# Substitutions in an antibody Fv against an SCP2 domain protein

The target is an SCP2 domain-containing protein from Actinomycetota, possibly a single domain of it. The site combines a largely hydrophobic helical surface with an acidic turn and neighbouring strands.

Target sequence: MANFLTDEWFDAMIERAAGTIASPVITMTLQQTVTTDSTVVWHTIIAGGTVQIVRGEAATADVRLVTNLATAKGINDGTVSAQRAFLDGELQIGGDLNALMAAREALAGLTLFTP

Starting Fv: VH: QVQLVQSGAEMKKPGSSVKVSCKASGGSLIGYAVDWVRQAPGQGLEWMGGIFVFFDLTKYAEKFQGRLTITADRATNTAYMELSSLRFEDTAIYYCARTQGKFFPNSPPAYWGQGTLVTVSS VL: DIVMTQSPLSLPVTPGEPASISCRSNQSLLRFDGKNYLNWYLQRPGQSPQVLIYFASNRAPGVPDRFSGSGSGTDFTLKISRVEAEDVGVYYCMQSLKHPKTFGPGTKVDIK

All structures and binding outcomes here are computed, and none has been measured. Numbering is sequential along each chain. Binder residues carry VH or VL, and unlabelled residues belong to the target. Each step modifies the incumbent, the best design so far.

## 1. VH G31Y/K59R

VH Gly31 makes no steady contact, and VH Lys59 sits near the like-charged Arg84. Carrying G31Y/K59R, the binder is predicted to bind better and becomes the incumbent. VH Tyr31 rests on Leu97 and hydrogen-bonds to Asn98. VH Arg59, still near Arg84, touches Leu87 and forms a salt bridge with Asp88. Either longer side chain could explain the gain.

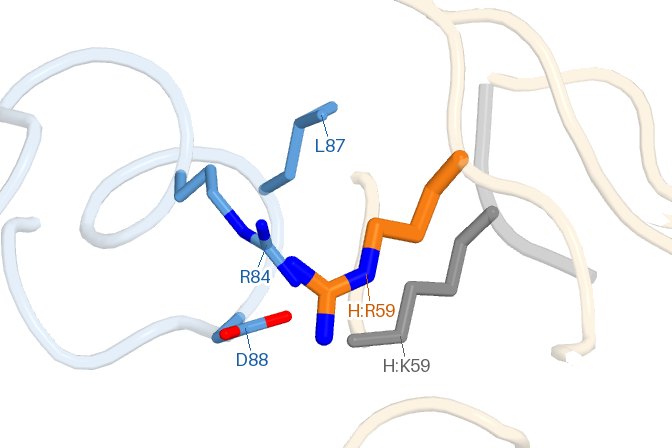
VH K59R beside Arg84, Leu87 and Asp88, with the old side chain gray, the new orange and target residues blue. The close-ups each come from a single predicted structure, whose polar contacts are dashed; a bond that most other predictions lack is treated as absent in the text.

## 2. VH I30R

VH Ile30, in CDR-H1, has no steady target partner. The I30R variant's predicted affinity decreases. The arginine finds no partner either, while VH Phe52, Phe54 and Phe55 lose Leu97. The isoleucine may help position the neighbouring CDR-H2 loop.

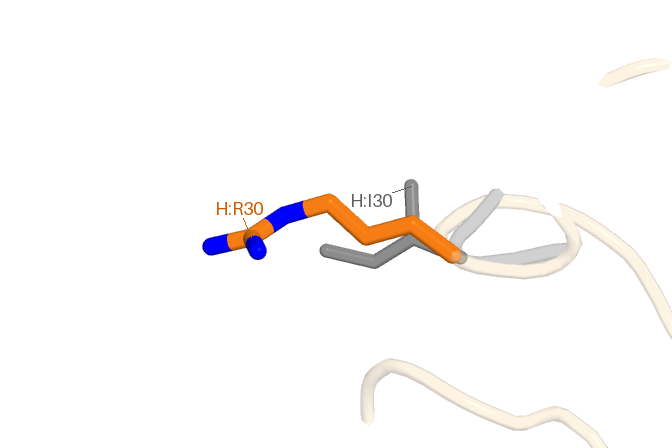
VH I30R, with the old binder overlaid on the new pose and no target residue nearby.

## 3. VH N106F/VL F32Y

VH Asn106 lies against Asp88 and Gly89, while VL Phe32 covers Val66, Thr67, Asn68, Glu90 and Gln92. The predicted call is reduced binding. VH Phe106 adds Gln92. VL Tyr32 loses Gln92, reaches Thr35 and hydrogen-bonds to the Val66 and Glu90 backbones. These bonds may not repay desolvating the hydroxyl, though neither substitution is isolated.

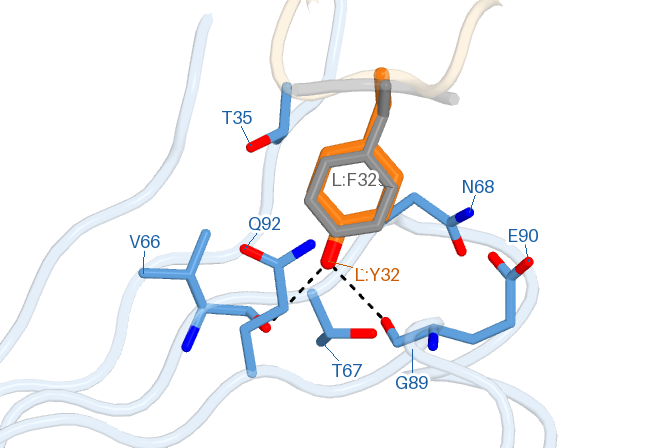
VL F32Y among Thr35, Val66, Thr67, Asn68, Glu90 and Gln92.

## 4. VH F52W/VL R31T

VH Phe52 touches Phe86 and Leu97. VL Arg31 pairs with Glu90 and hydrogen-bonds to the Asp88 and Gly89 backbones. With both substitutions, the binder likely ranks below the incumbent in modelled binding. The pose shifts: VH Trp52 meets Gln83, Phe86, Leu87 and Phe113, and VL Thr31 touches only Gln92. Extra bulk and the lost salt bridge may both contribute.

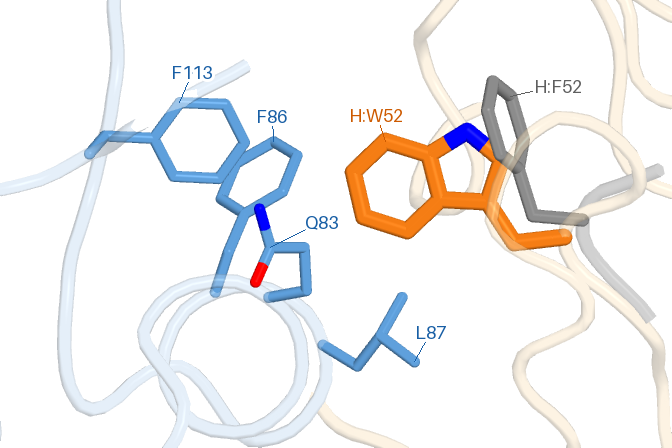
VH F52W with Gln83, Phe86, Leu87 and Phe113, the old binder overlaid on the new pose.

## 5. VH L57P

VH Leu57, in CDR-H2, rests against Gln83 and Leu87. Carrying L57P, the binder is predicted to bind far worse. Proline keeps those partners, but the CDR-H2 phenylalanines lose Leu97. Its constrained backbone probably disturbs how the loop sits.

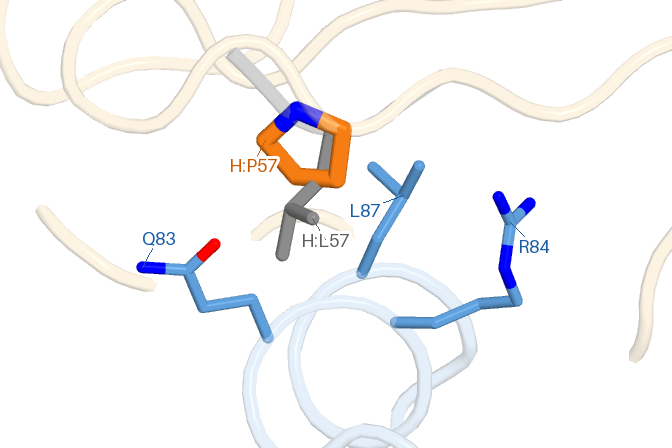
VH L57P with Gln83, Arg84 and Leu87, the old binder overlaid on the new pose.

## 6. VH F54Y/VL F32L

VH Phe54 covers Leu97, Asn98 and Met101, and VL Phe32 lies across the strands. The variant's computed affinity decreases. VH Tyr54 hydrogen-bonds to Asn98 and the Leu97 backbone, but VH Tyr31 loses its Asn98 bond. VL Leu32 only grazes Asn68, and VL Asp33 loses its Gln92 bond. Giving up the broad VL ring is a plausible cost.

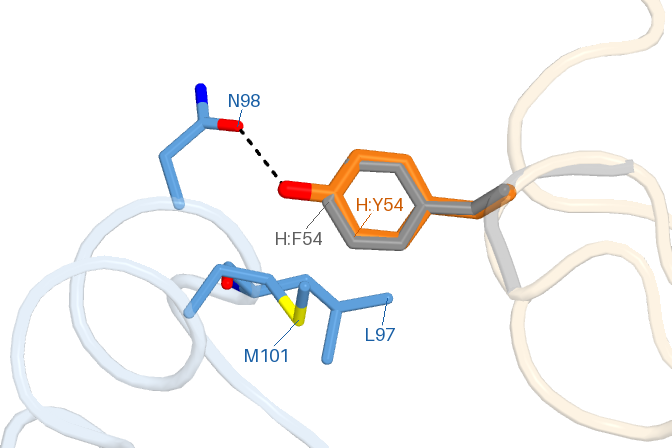
VH F54Y beside Leu97, Asn98 and Met101.

## 7. VH R59K/VL R31Y

VH Arg59 and VL Arg31 form salt bridges with Asp88 and Glu90, respectively. The prediction is sharply reduced binding. VH Lys59 merely brushes Leu87 and Asp88, while VL Tyr31 hydrogen-bonds to Glu90 and the Gly89 backbone. Both salt bridges disappear and Leu97 loses cover, which together may explain the drop.

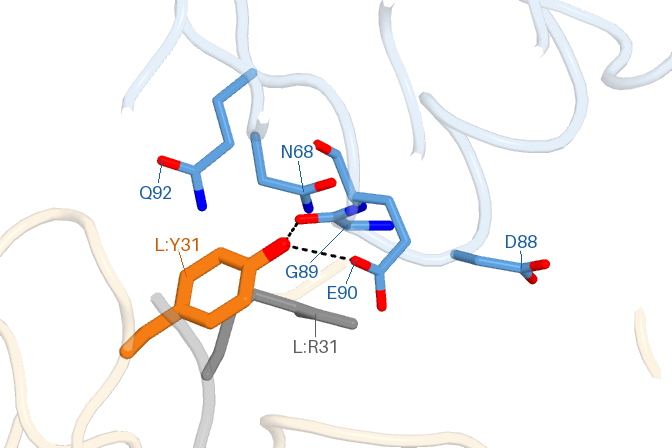
VL R31Y near Asp88, Gly89 and Glu90.

## 8. VH Y31N

VH Tyr31 contacts Leu97 and hydrogen-bonds to Asn98. With Y31N, the binder likely ranks alongside the incumbent in predicted binding, and tyrosine stays. Asparagine hardly reaches Leu97, suggesting that the tyrosine's contacts add little in this background.

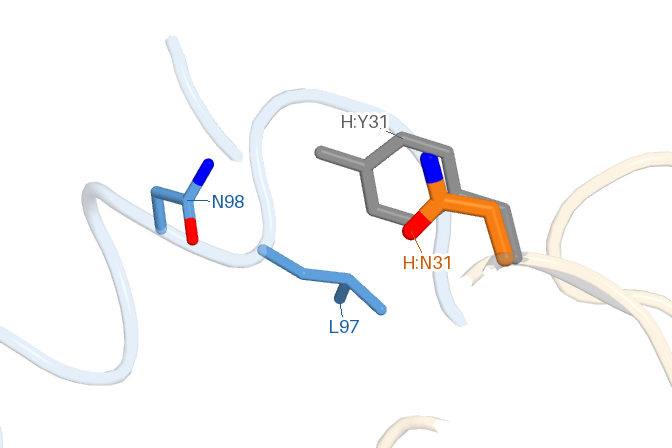
VH Y31N beside Leu97 and Asn98.

## 9. VH P105R/N106F

In CDR-H3, VH Pro105 sits on Phe86 and Leu87, and VH Asn106 on Asp88 and Gly89. Carrying P105R/N106F, the binder is expected to bind far worse. The model cannot place it reliably, so contacts offer no explanation. A long, charged side chain may suit the proline's hydrophobic seat poorly.

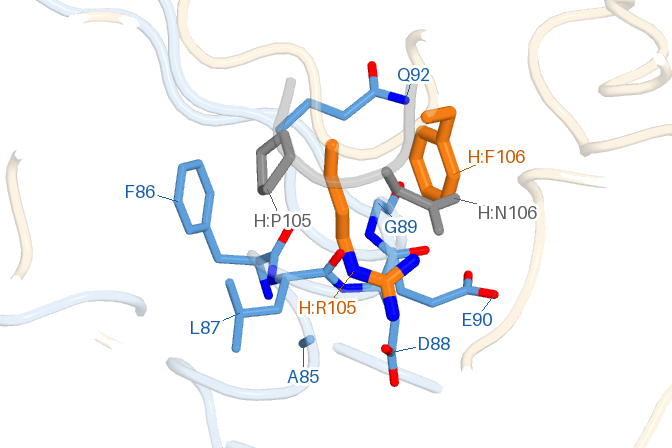
VH P105R/N106F overlaid on the earlier pose, near Phe86, Leu87, Asp88 and Gly89.

## 10. VH N106Y

VH Asn106 borders Asp88 and Gly89. The N106Y variant's predicted affinity is maintained, and the incumbent stays. Tyrosine keeps both partners and adds Gln92. A ring seems tolerated here, which points tentatively to the accompanying substitutions in steps 3 and 9.

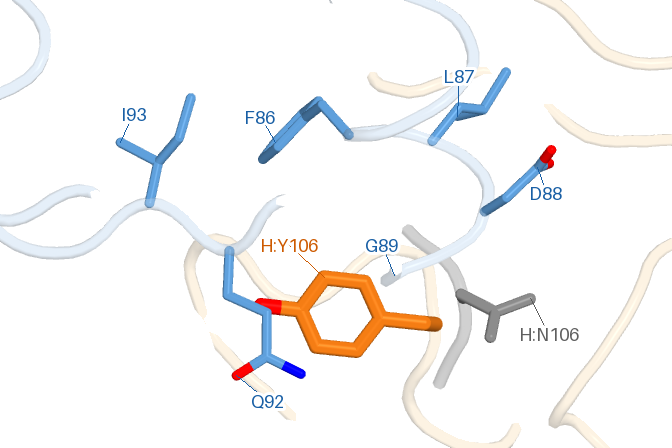
VH N106Y near Asp88, Gly89 and Gln92.

## 11. VH F54L/L57E

VH Phe54 touches Leu97, Asn98 and Met101, and VH Leu57 touches Gln83 and Leu87. The computed call is weaker binding. VH Leu54 keeps only Met101, while VH Glu57 trades Leu87 for a salt bridge with Arg84. The charge pair apparently fails to offset lost hydrophobic packing.

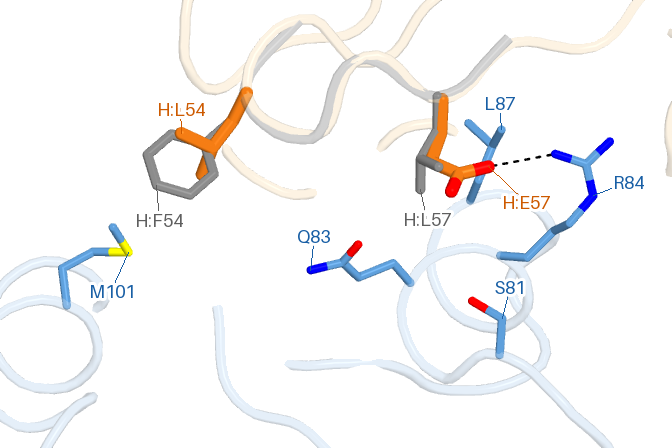
VH F54L/L57E with Gln83, Arg84, Leu87 and Met101, the old binder overlaid on the new pose.

## 12. VH F52W/R59H

VH Phe52 spans Phe86 and Leu97, while VH Arg59 engages Leu87 and Asp88. With F52W/R59H, predicted binding ranks far below the incumbent's. VH Trp52 keeps only Phe86, and VH His59 scarcely reaches Arg84 or Asp88. As in step 4, neighbouring rings lose Leu97, so tryptophan may crowd the cluster. The missing salt bridge could add to the cost.

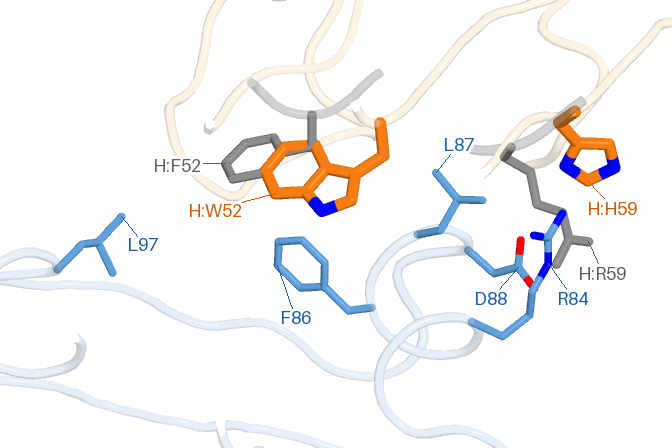
VH F52W/R59H among Arg84, Phe86, Leu87, Asp88 and Leu97.

## 13. VL H99F

VL His99, in CDR-L3, touches Leu87 and hydrogen-bonds to Asp88. Carrying H99F, the binder is predicted to bind worse. Phenylalanine loses Leu87 and lies against Asp88 without bonding to it. That carboxylate probably prefers a hydrogen-bond donor.

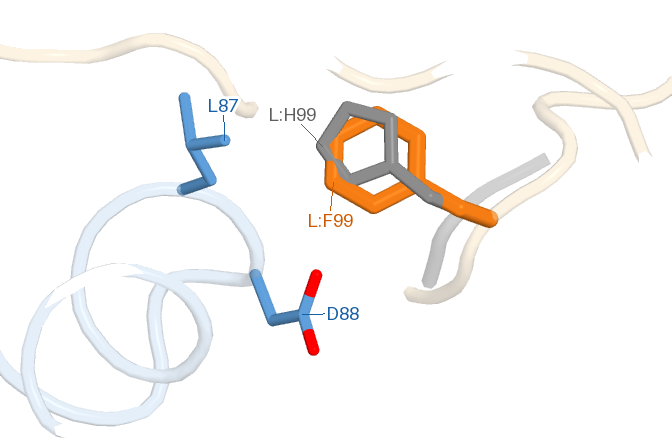
VL H99F beside Leu87 and Asp88.

## 14. VH R59K/F104I

VH Arg59 touches Leu87 and pairs with Asp88, while VH Phe104 has no steady contact. The variant's predicted affinity increases, making it the incumbent. VH Lys59 retains only its proximity to Arg84, and VH Ile104 gains no partner, so these contacts do not explain the gain. Isoleucine might help CDR-H3 settle, but it is not tested alone.

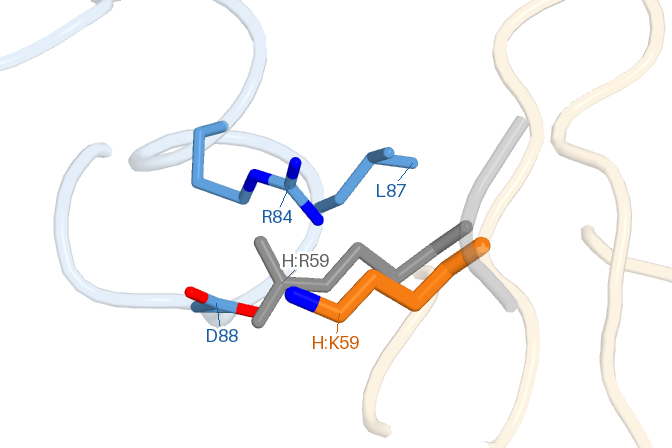
VH R59K near Arg84, Leu87 and Asp88.

## 15. VH F103N

VH Phe103, in CDR-H3, lies over Gly94, Gly95 and Leu97. The predicted call is enhanced binding, and F103N is carried forward. Asparagine keeps Leu97 and hydrogen-bonds to the Gly95 backbone, although VH Asn106 loses a bond to the Asp88 backbone. Glycines leave the main chain accessible, which likely suits a small polar partner.

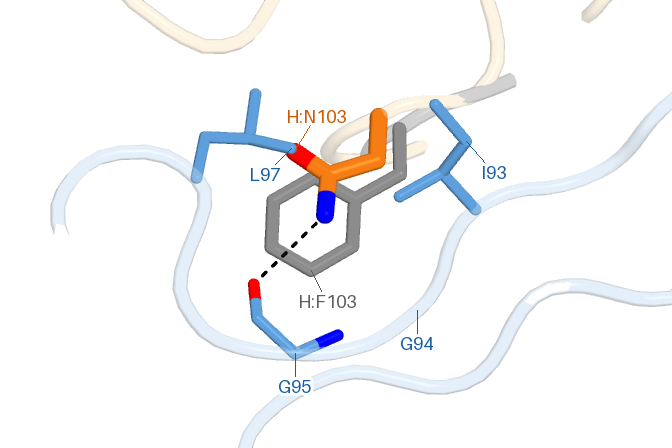
VH F103N beside Ile93, Gly94, Gly95 and Leu97.

## 16. VH F54W/P105R

VH Phe54 covers Leu97, Asn98 and Met101, and VH Pro105 rests on Phe86 and Leu87. With F54W/P105R, modelled binding ranks far below the incumbent's. No dependable pose emerges from which to read contacts. The shared outcome with step 9 casts suspicion on P105R without isolating it.

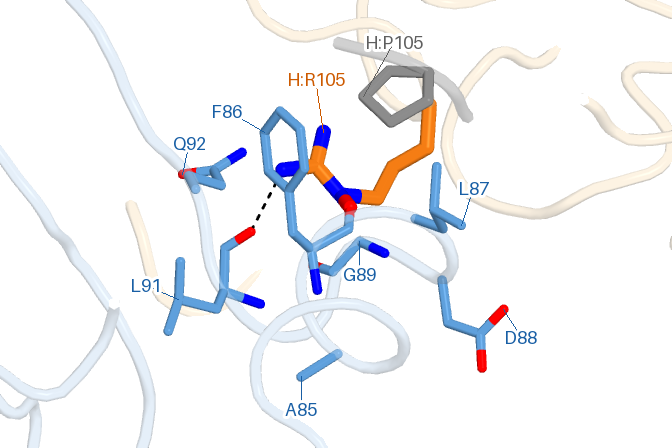
VH P105R near Phe86, Leu87 and Asp88.

## 17. VH F54N/VL R31G

VH Phe54 lies on Leu97, Asn98 and Met101, while VL Arg31 engages Asp88, Gly89 and Glu90. Carrying both substitutions, the binder is predicted to bind worse. VH Asn54 only hydrogen-bonds to Asn98, and VL Gly31 makes no steady contact. VL Lys98 picks up a salt bridge with Glu90, apparently too little to replace what is lost.

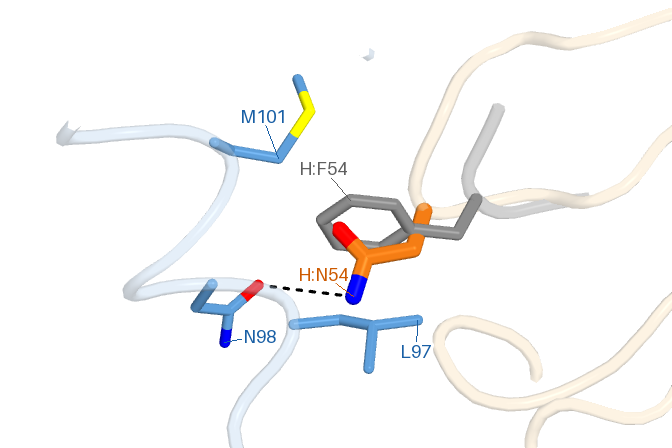
VH F54N beside Leu97, Asn98 and Met101.

## The resulting design

The best design comes from step 15 and is predicted to bind far better than the start, with a confidently modelled interface. It carries VH G31Y/F103N/F104I. VH position 59 is lysine again, and in this model it forms a salt bridge with Asp88.

Final Fv: VH: QVQLVQSGAEMKKPGSSVKVSCKASGGSLIYYAVDWVRQAPGQGLEWMGGIFVFFDLTKYAEKFQGRLTITADRATNTAYMELSSLRFEDTAIYYCARTQGKNIPNSPPAYWGQGTLVTVSS VL: DIVMTQSPLSLPVTPGEPASISCRSNQSLLRFDGKNYLNWYLQRPGQSPQVLIYFASNRAPGVPDRFSGSGSGTDFTLKISRVEAEDVGVYYCMQSLKHPKTFGPGTKVDIK

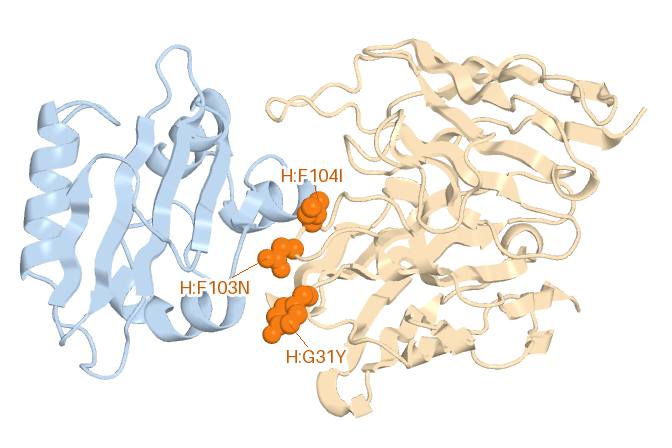
The final complex, with the target pale blue, the binder pale orange and side chains that differ from the start as orange spheres.

## What this target wants

The predictions favor hydrophobic cover over Phe86, Leu87, Leu97 and Met101, supplied by VH Phe52, Phe54, Phe55, Leu57 and Pro105. Many variants with weaker predicted binding lose CDR-H2 packing against Leu97. Around the acidic turn and strands, the models prefer a cation at VL 31, a phenyl ring at VL 32 and a hydrogen-bond donor at VL 99. They also favor a small amide at VH 103 facing the Gly95 backbone. VH 31 and VH 106 each accept asparagine or tyrosine, and both lysine and arginine appear at VH 59 in improved designs.

The predictions argue most directly against proline at VH 57, arginine at VH 30 and phenylalanine at VL 99. Paired substitutions also caution against enlarging VH Phe52, shrinking VH Phe54, or replacing VH Pro105, VL Arg31 or VL Phe32. A new polar contact appears most useful when it leaves the packing around Leu97 intact.